Side-chain replacements in a minibinder against a putative Bdellovibrio phosphodiesterase

The target was a putative phosphodiesterase from Bdellovibrio.

Target sequence: MMGHRGARDRAPENTLRSFEFALQSGVAAVEFDIHESRDGVWVVHHDDTLDRTTTSTGRVGACTWAELSQVRTNEGDSLPRLEQVLELFKRAPTQLQIEVKSPGNFRALADLLEKNFPAERLTVISFNHRWLREFRDHSSIKTTCLLFGLPLNPVQIMESAKAQGISLSVNWIDQQLVAECHAAGFSVTAWNANDEATYQKMKQLGVDCLGTDVPFTAASWV

Starting minibinder sequence: MRKNLSEEEKEELFQYIKEELPPLVKEVKAFMIAEDAAGGHTPETPKEKKRLEQKLKGLVIEYQDYAGVSKDEEKIEQLEAQLEEIADLIH

Computed backbone of the complex, before any changes:
Amino acid sequence: MMGHRGARDRAPENTLRSFEFALQSGVAAVEFDIHESRDGVWVVHHDDTLDRTTTSTGRVGACTWAELSQVRTNEGDSLPRLEQVLELFKRAPTQLQIEVKSPGNFRALADLLEKNFPAERLTVISFNHRWLREFRDHSSIKTTCLLFGLPLNPVQIMESAKAQGISLSVNWIDQQLVAECHAAGFSVTAWNANDEATYQKMKQLGVDCLGTDVPFTAASWV
Amino acid sequence: MRKNLSEEEKEELFQYIKEELPPLVKEVKAFMIAEDAAGGHTPETPKEKKRLEQKLKGLVIEYQDYAGVSKDEEKIEQLEAQLEEIADLIH
């Protein structure tokens, strides 16, 4: 199981507190989201703006890190820098899926990731497959194409992006997609299993990684 | 998949998808705010999330029909960008 934005059933999404709870839940993987600040700092946050989950407003990419360091979630948590999340997981066996939500300096991102974390435990993911292709110009870290919909040619999509996997909603994934991807040597991630019936269905399909918003509840299904 | 659309039918399909996407974006954003306010857990949250995902699924199918028959790359890219925005919000 993979904790989506950490452990959202215990703490605010994309916070160090959420990631600490994800460790306690025993998940094999954690997913989180990153944006580049105006001054080139990779910050852990989902939306393009601060408005939904924090007491501040405005676009993340329009703020410097000095400004973002003052931002607090509605429950009082800070926004993590990418390096802080990497350090938290470094001594655990946990795999990380890192979703890139903004354009940015992907050479610098690759360097930061490779300097601070075992590359074999990382996967960079995005709905923007051109960003994934650009990222791969600077790194051999695995990438996975996020997609909403059931593609006619998933292998072509992954090959075009130089990716090693595809990630789809549980509402789209079927046996044919999984079989086609596996036959070509590519991985399949599904998101999100928030009940046992969905977990059992995805397990039966043979997906390689399965996201959840409820990692503590999901521990009882495994 | 529709493979034999007239130019008028292609334009009607494009306009249908284009007109349905902004209200869906608004619904998804409202859902995300409500989900956060409830701490991610109410009896209505899984049902409403499923409803919105099914609505998005329907529009993706219509988009695939359009993209499969249209030669207008600009319109295809416009719809794709809007669908990507919604998917990015959900994930």

All structures and binding outcomes described here were predicted by computation, and none was measured.

(1) The His91Asn variant was predicted to bind far less avidly than the template, meaning the best design so far, here the starting sequence. The binder's C-terminal His91 had packed against target Glu31, Phe127, Leu146 and Trp191, and hydrogen-bonded to Glu99 through its side chain and to His4 and Arg5 through its backbone. With asparagine, the binder could not be placed reliably. The small amide probably could not reproduce the packing of the ring, and histidine was retained.

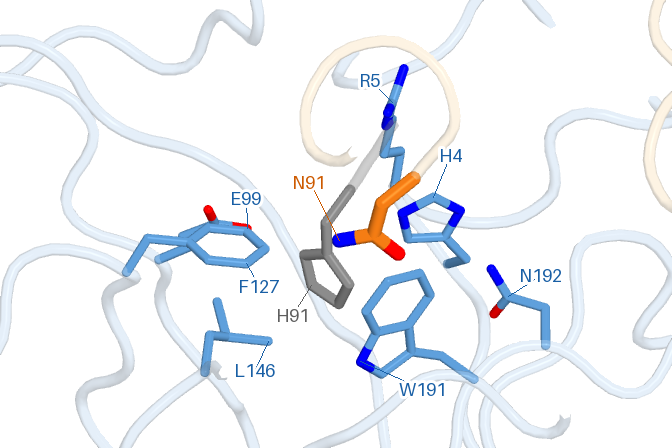
His91Asn with target His4, Arg5, Glu99, Phe127, Leu146 and Trp191, the old side chain in gray, the new in orange and target residues in blue. The close-ups each come from a single predicted structure, whose polar contacts are dashed; the text goes by what most predictions agree on, which may be fewer bonds.

(2) For Leu89Pro, the model indicated severely impaired binding. Leu89, in binder helix 3, had only grazed target Arg5 and His46, yet the variant had no dependable binding mode. Proline lacks an amide hydrogen and restricts the backbone, so it may have displaced the neighbouring binder residues that formed main-chain hydrogen bonds with the target. The template was unchanged.

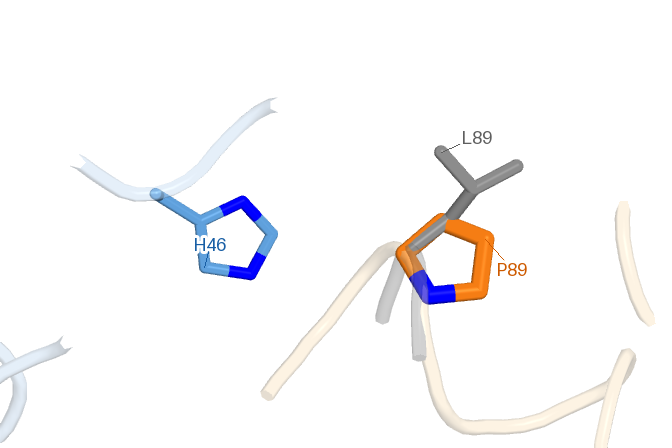
Leu89Pro beside target His46.

(3) Following Glu85Gln and Leu89Pro together, predicted binding was greatly reduced. Glu85, also in binder helix 3, had made no persistent target contact, and again no convincing complex emerged. Since the proline alone had produced a large loss, the glutamine evidently did not rescue it. Neither replacement was kept.

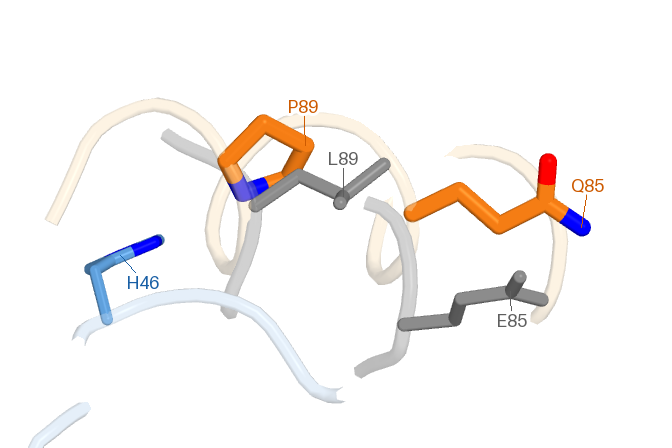
Glu85Gln and Leu89Pro with target His46.

(4) Computed affinity after Asp65Glu was maintained relative to the template. Neither acidic residue at this position in binder helix 2 engaged the target consistently, which may explain why an extra methylene mattered little. Elsewhere, binder Ile33 gained packing against target Arg52, while binder Glu84 lost its packing against target Phe127. The replacement was not carried forward.

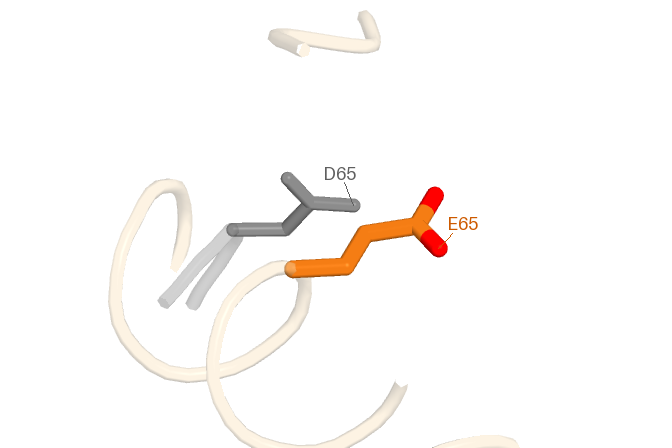
Asp65Glu, with no target residue near enough to be drawn.

(5) The His91Phe variant was expected to bind much less avidly than the template. Although phenylalanine preserved an aromatic ring at the binder's terminus, its complex could not be modelled with confidence. It cannot supply the side-chain hydrogen bond to target Glu99 and would put a nonpolar ring beside target Glu31, suggesting that aromaticity alone was insufficient. The design was set aside.

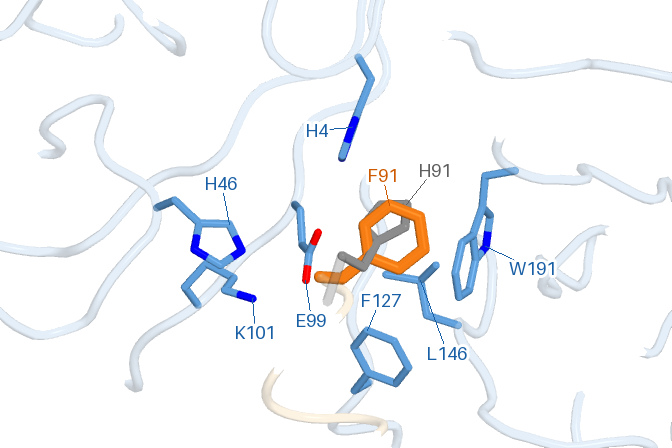
His91Phe among target His4, Glu99, Lys101, Phe127, Leu146 and Trp191.

(6) Modelling of Met32His pointed to impaired binding. Met32, in binder helix 1, had lain against target Arg52, whereas the variant's position on the target was uncertain. A rigid imidazole may follow the long arginine side chain less easily than a flexible, unbranched residue does. Methionine stayed in the template.

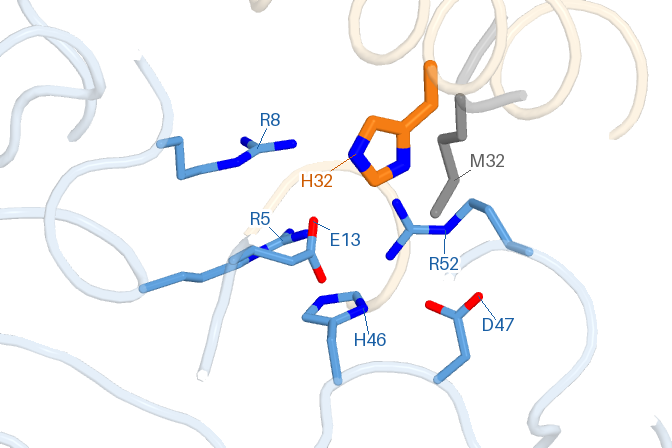
Met32His with target Arg5, Arg8, Glu13, His46, Asp47 and Arg52.

(7) After Ala87Trp, modelled binding fell sharply. The methyl group of Ala87, in binder helix 3, had rested against target Phe127 and Phe148, and no trustworthy arrangement was found with tryptophan. Although these surroundings were aromatic, the bulky, rigid indole probably could not fit between the helix and the target. Alanine was retained.

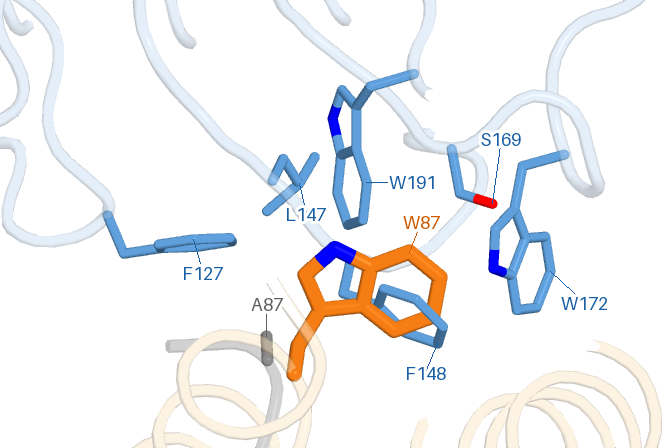
Ala87Trp laid onto the earlier design's pose, with target Phe127, Phe148, Trp172 and Trp191.

(8) Predicted affinity following Leu89Lys stayed at about the template's level. Like leucine, the lysine only brushed target Arg5 and His46. Tolerance of a charged, helix-compatible residue supported the inference that proline had acted through the backbone rather than through loss of the leucine side chain. The template remained as it was.

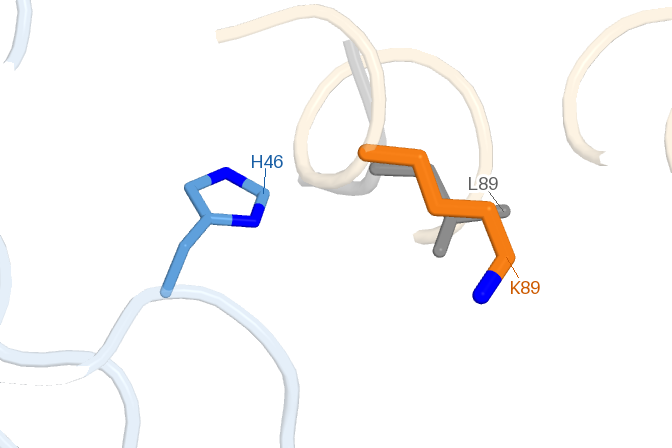
Leu89Lys beside target His46.

(9) The His91Met variant was predicted to bind less avidly than the template, though the loss was smaller than with asparagine or phenylalanine. No reliable complex was available to explain this difference. Flexible methionine might preserve some packing against target Phe127, Leu146 and Trp191, but could not replace the hydrogen bond to target Glu99. Histidine was again kept.

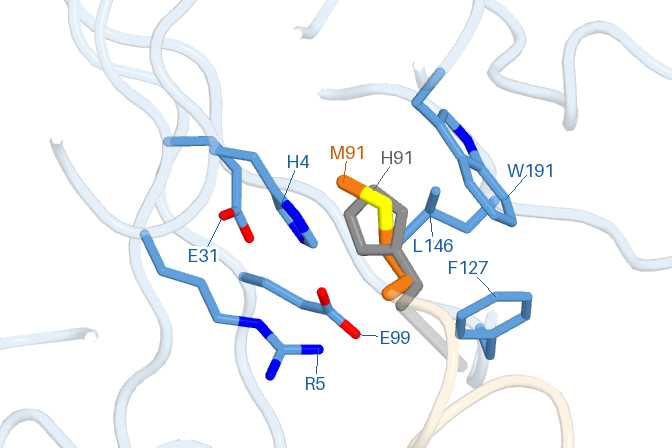
His91Met among target Glu31, Glu99, Phe127, Leu146 and Trp191.

(10) For Met32Glu combined with Lys57Thr, the model returned essentially unaltered binding. Binder Glu32 still packed against target Arg52 and formed salt bridges with Arg5, Arg8 and Arg52, but also approached the like charge of target Glu13. Thr57, in binder helix 2, preserved the packing against target Trp172. Binder Glu80 gained contact with target Phe148 as binder Ala87 lost it, and binder Glu53 lost its hydrogen bond to target Asn171. Gains and losses may have cancelled, although the replacements were not tested separately. Neither was adopted.

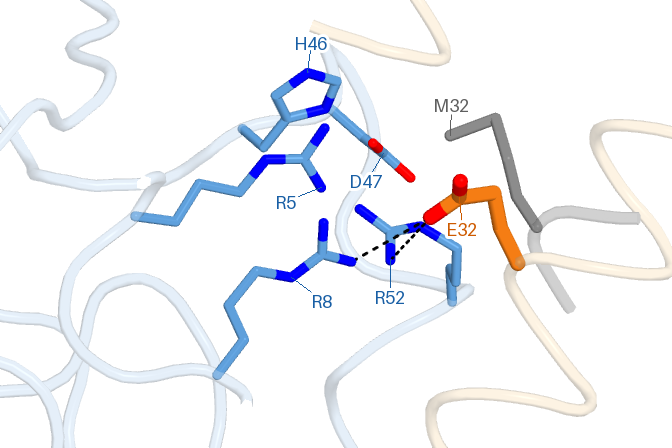
Met32Glu with target Arg5, Arg8, His46, Asp47 and Arg52.

(11) Following Ala87Met and Leu89Lys, computed binding was about the same. Binder Met87 kept the contacts with target Phe127 and Phe148 and also reached Trp191, while binder Lys89 remained peripheral. Binder Glu80 gained packing against target Phe148, and binder Ile61 lost its contact with target Trp172. Position 87 thus appeared to accommodate a flexible chain better than an indole, but the pair offered no net advantage and was not kept.

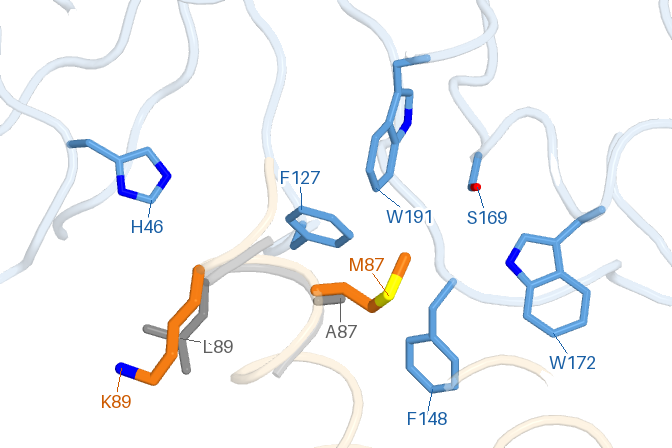
Ala87Met and Leu89Lys with target His46, Phe127, Phe148, Trp172 and Trp191.

(12) With the template as reference, modelled affinity after Lys57Trp was maintained. Both side chains packed against target Trp172, and the indole acquired no new partner. Since threonine had also made this contact, it seemed to demand little specific chemistry of the binder. Lysine was retained.

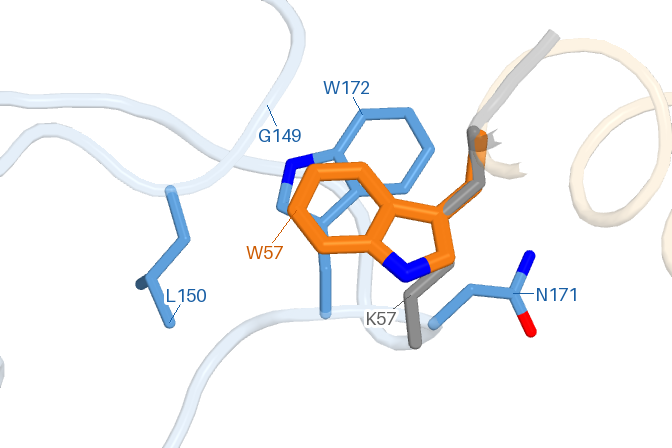
Lys57Trp with target Gly149, Leu150, Asn171 and Trp172.

(13) The His41Pro variant was expected to bind far more avidly than the template. His41, in the loop between binder helices 1 and 2, had leaned on target Asp9. Proline instead packed against target Arg8 and Val214, and binder Glu80 gained contact with target Phe148. The compact, nonpolar ring may have suited the valine and the aliphatic part of the arginine while also stiffening the loop. This design became the template.

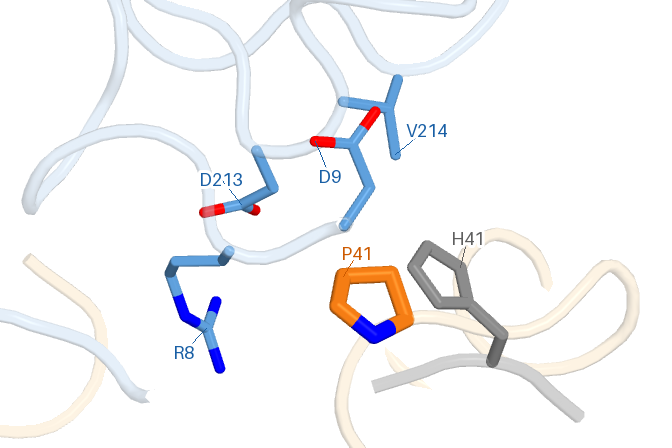
His41Pro with target Arg8, Asp9, Asp213 and Val214.

(14) Model output for Pro41Ala with Glu84Arg indicated impaired binding. Binder Ala41 made only glancing contact with target Arg8, Asp9 and Val214, whereas Arg84, in binder helix 3, lay against target Phe127 and Phe148 as the glutamate had. Loss of the proline's packing was the more evident explanation, but a contribution from the charge reversal could not be excluded. The template kept Pro41 and Glu84.

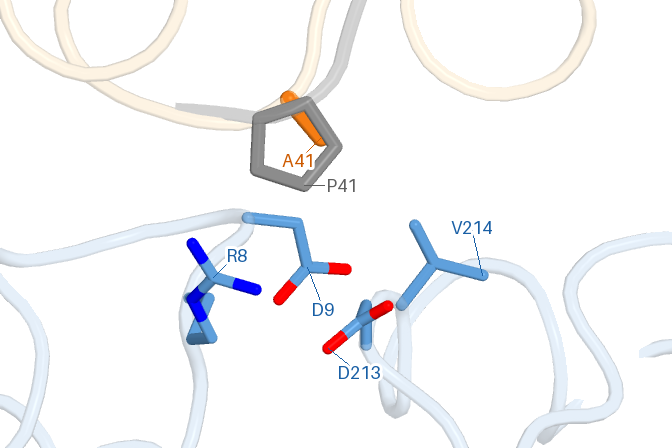
Pro41Ala with target Arg8, Asp9, Asp213 and Val214.

(15) Following Asp36His and Asp88Ser, predicted binding was enhanced. Asp36, in binder helix 1, had formed a salt bridge with target Arg52 but lain near target Glu13; histidine instead packed against target Thr53. Asp88, in binder helix 3, had likewise paired with target Lys101 while lying near target Glu99. Serine exchanged that salt bridge for a hydrogen bond and preserved both the backbone hydrogen bonds to target His46 and Lys101 and the packing against Phe127. Relief of charge repulsion may have outweighed the lost salt bridges, although neither replacement could be credited alone. Both entered the template.

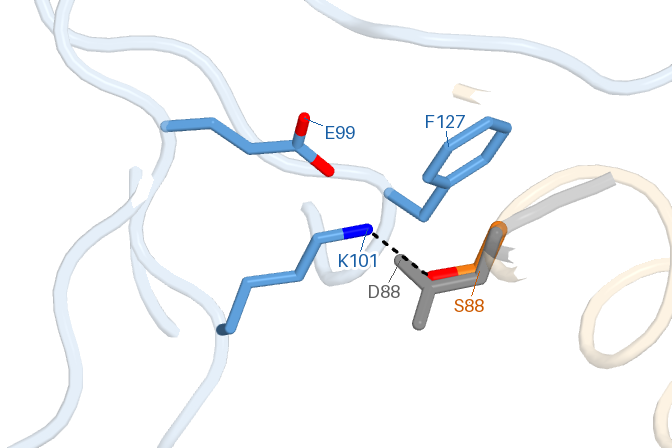
Asp88Ser with target Glu99, Lys101 and Phe127.

(16) Computed affinity after Pro46Leu increased relative to the template. Pro46, in binder helix 2, had scarcely reached target Asn194, whereas leucine packed against it. Binder Leu89 also gained a backbone hydrogen bond to target His46. The longer side chain probably filled space at the interface, and removing a proline may have steadied the helix. The replacement was carried forward.

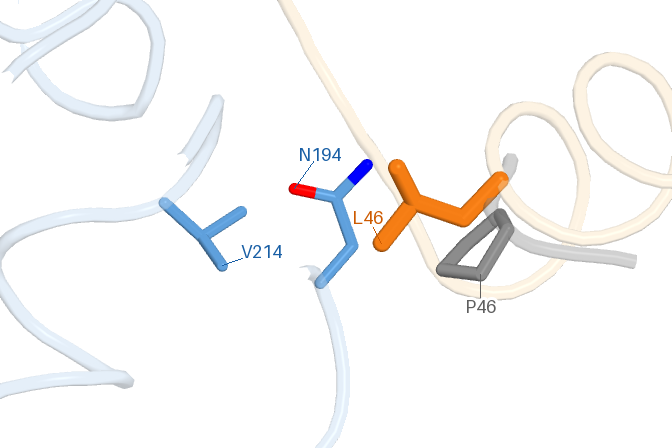
Pro46Leu with target Asn194 and Val214.

(17) The Ile33Glu variant was predicted to bind about as well as the template. In binder helix 1, glutamate packed against target Arg52 as isoleucine had, without forming a salt bridge. Binder His36 gained hydrogen bonds to target Asn74 and the Arg52 backbone, while binder Leu89 lost its backbone bond to target His46. These changes may have offset one another, and isoleucine was retained.

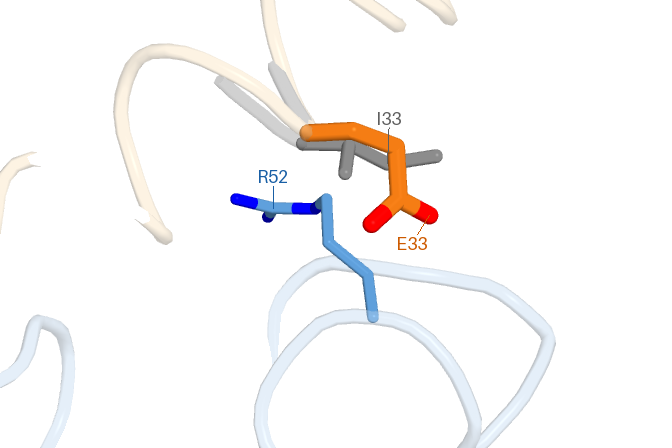
Ile33Glu beside target Arg52.

The best design overall was design 16, which carried Asp36His, His41Pro, Pro46Leu and Asp88Ser. Its interface was modelled with confidence, and its predicted binding was far better than that of the starting minibinder.

Final sequence: MRKNLSEEEKEELFQYIKEELPPLVKEVKAFMIAEHAAGGPTPETLKEKKRLEQKLKGLVIEYQDYAGVSKDEEKIEQLEAQLEEIASLIH

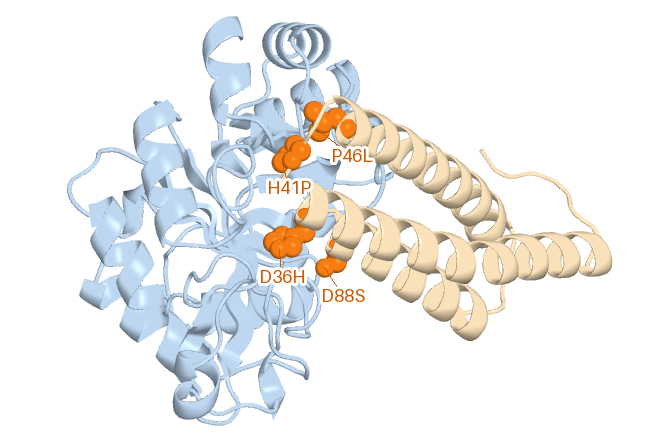
The whole final complex, with the target in pale blue, the binder in pale orange and side chains differing from the start as orange spheres.

The predictions favoured a binder ending in His91, whose ring combined packing against target Phe127, Leu146 and Trp191 with a hydrogen bond to Glu99. The preceding binder residues, 88 to 90, supplied backbone hydrogen bonds to target Arg5, His46 and Lys101. Binder helices 2 and 3 covered target Phe127, Phe148 and Trp172 with residues including Val60, Ile61 and Ala87, and position 87 accepted a small or flexible side chain. Salt bridges from binder Glu35 to target Arg8 and from binder Lys49 to target Asp213 were present in both the starting and final designs, but were not tested.

Predicted binding was best with proline at binder position 41 against target Arg8 and Val214, leucine at 46 against target Asn194, and histidine at 36 together with serine at 88, in place of aspartates near target glutamates. Binder position 32 appeared to suit a flexible chain beside target Arg52, while positions 33, 57 and 65 tolerated the replacements tried. The predictions argued against replacing His91 and against proline at 89, tryptophan at 87 or histidine at 32. Added salt bridges or larger side chains did not necessarily improve a design.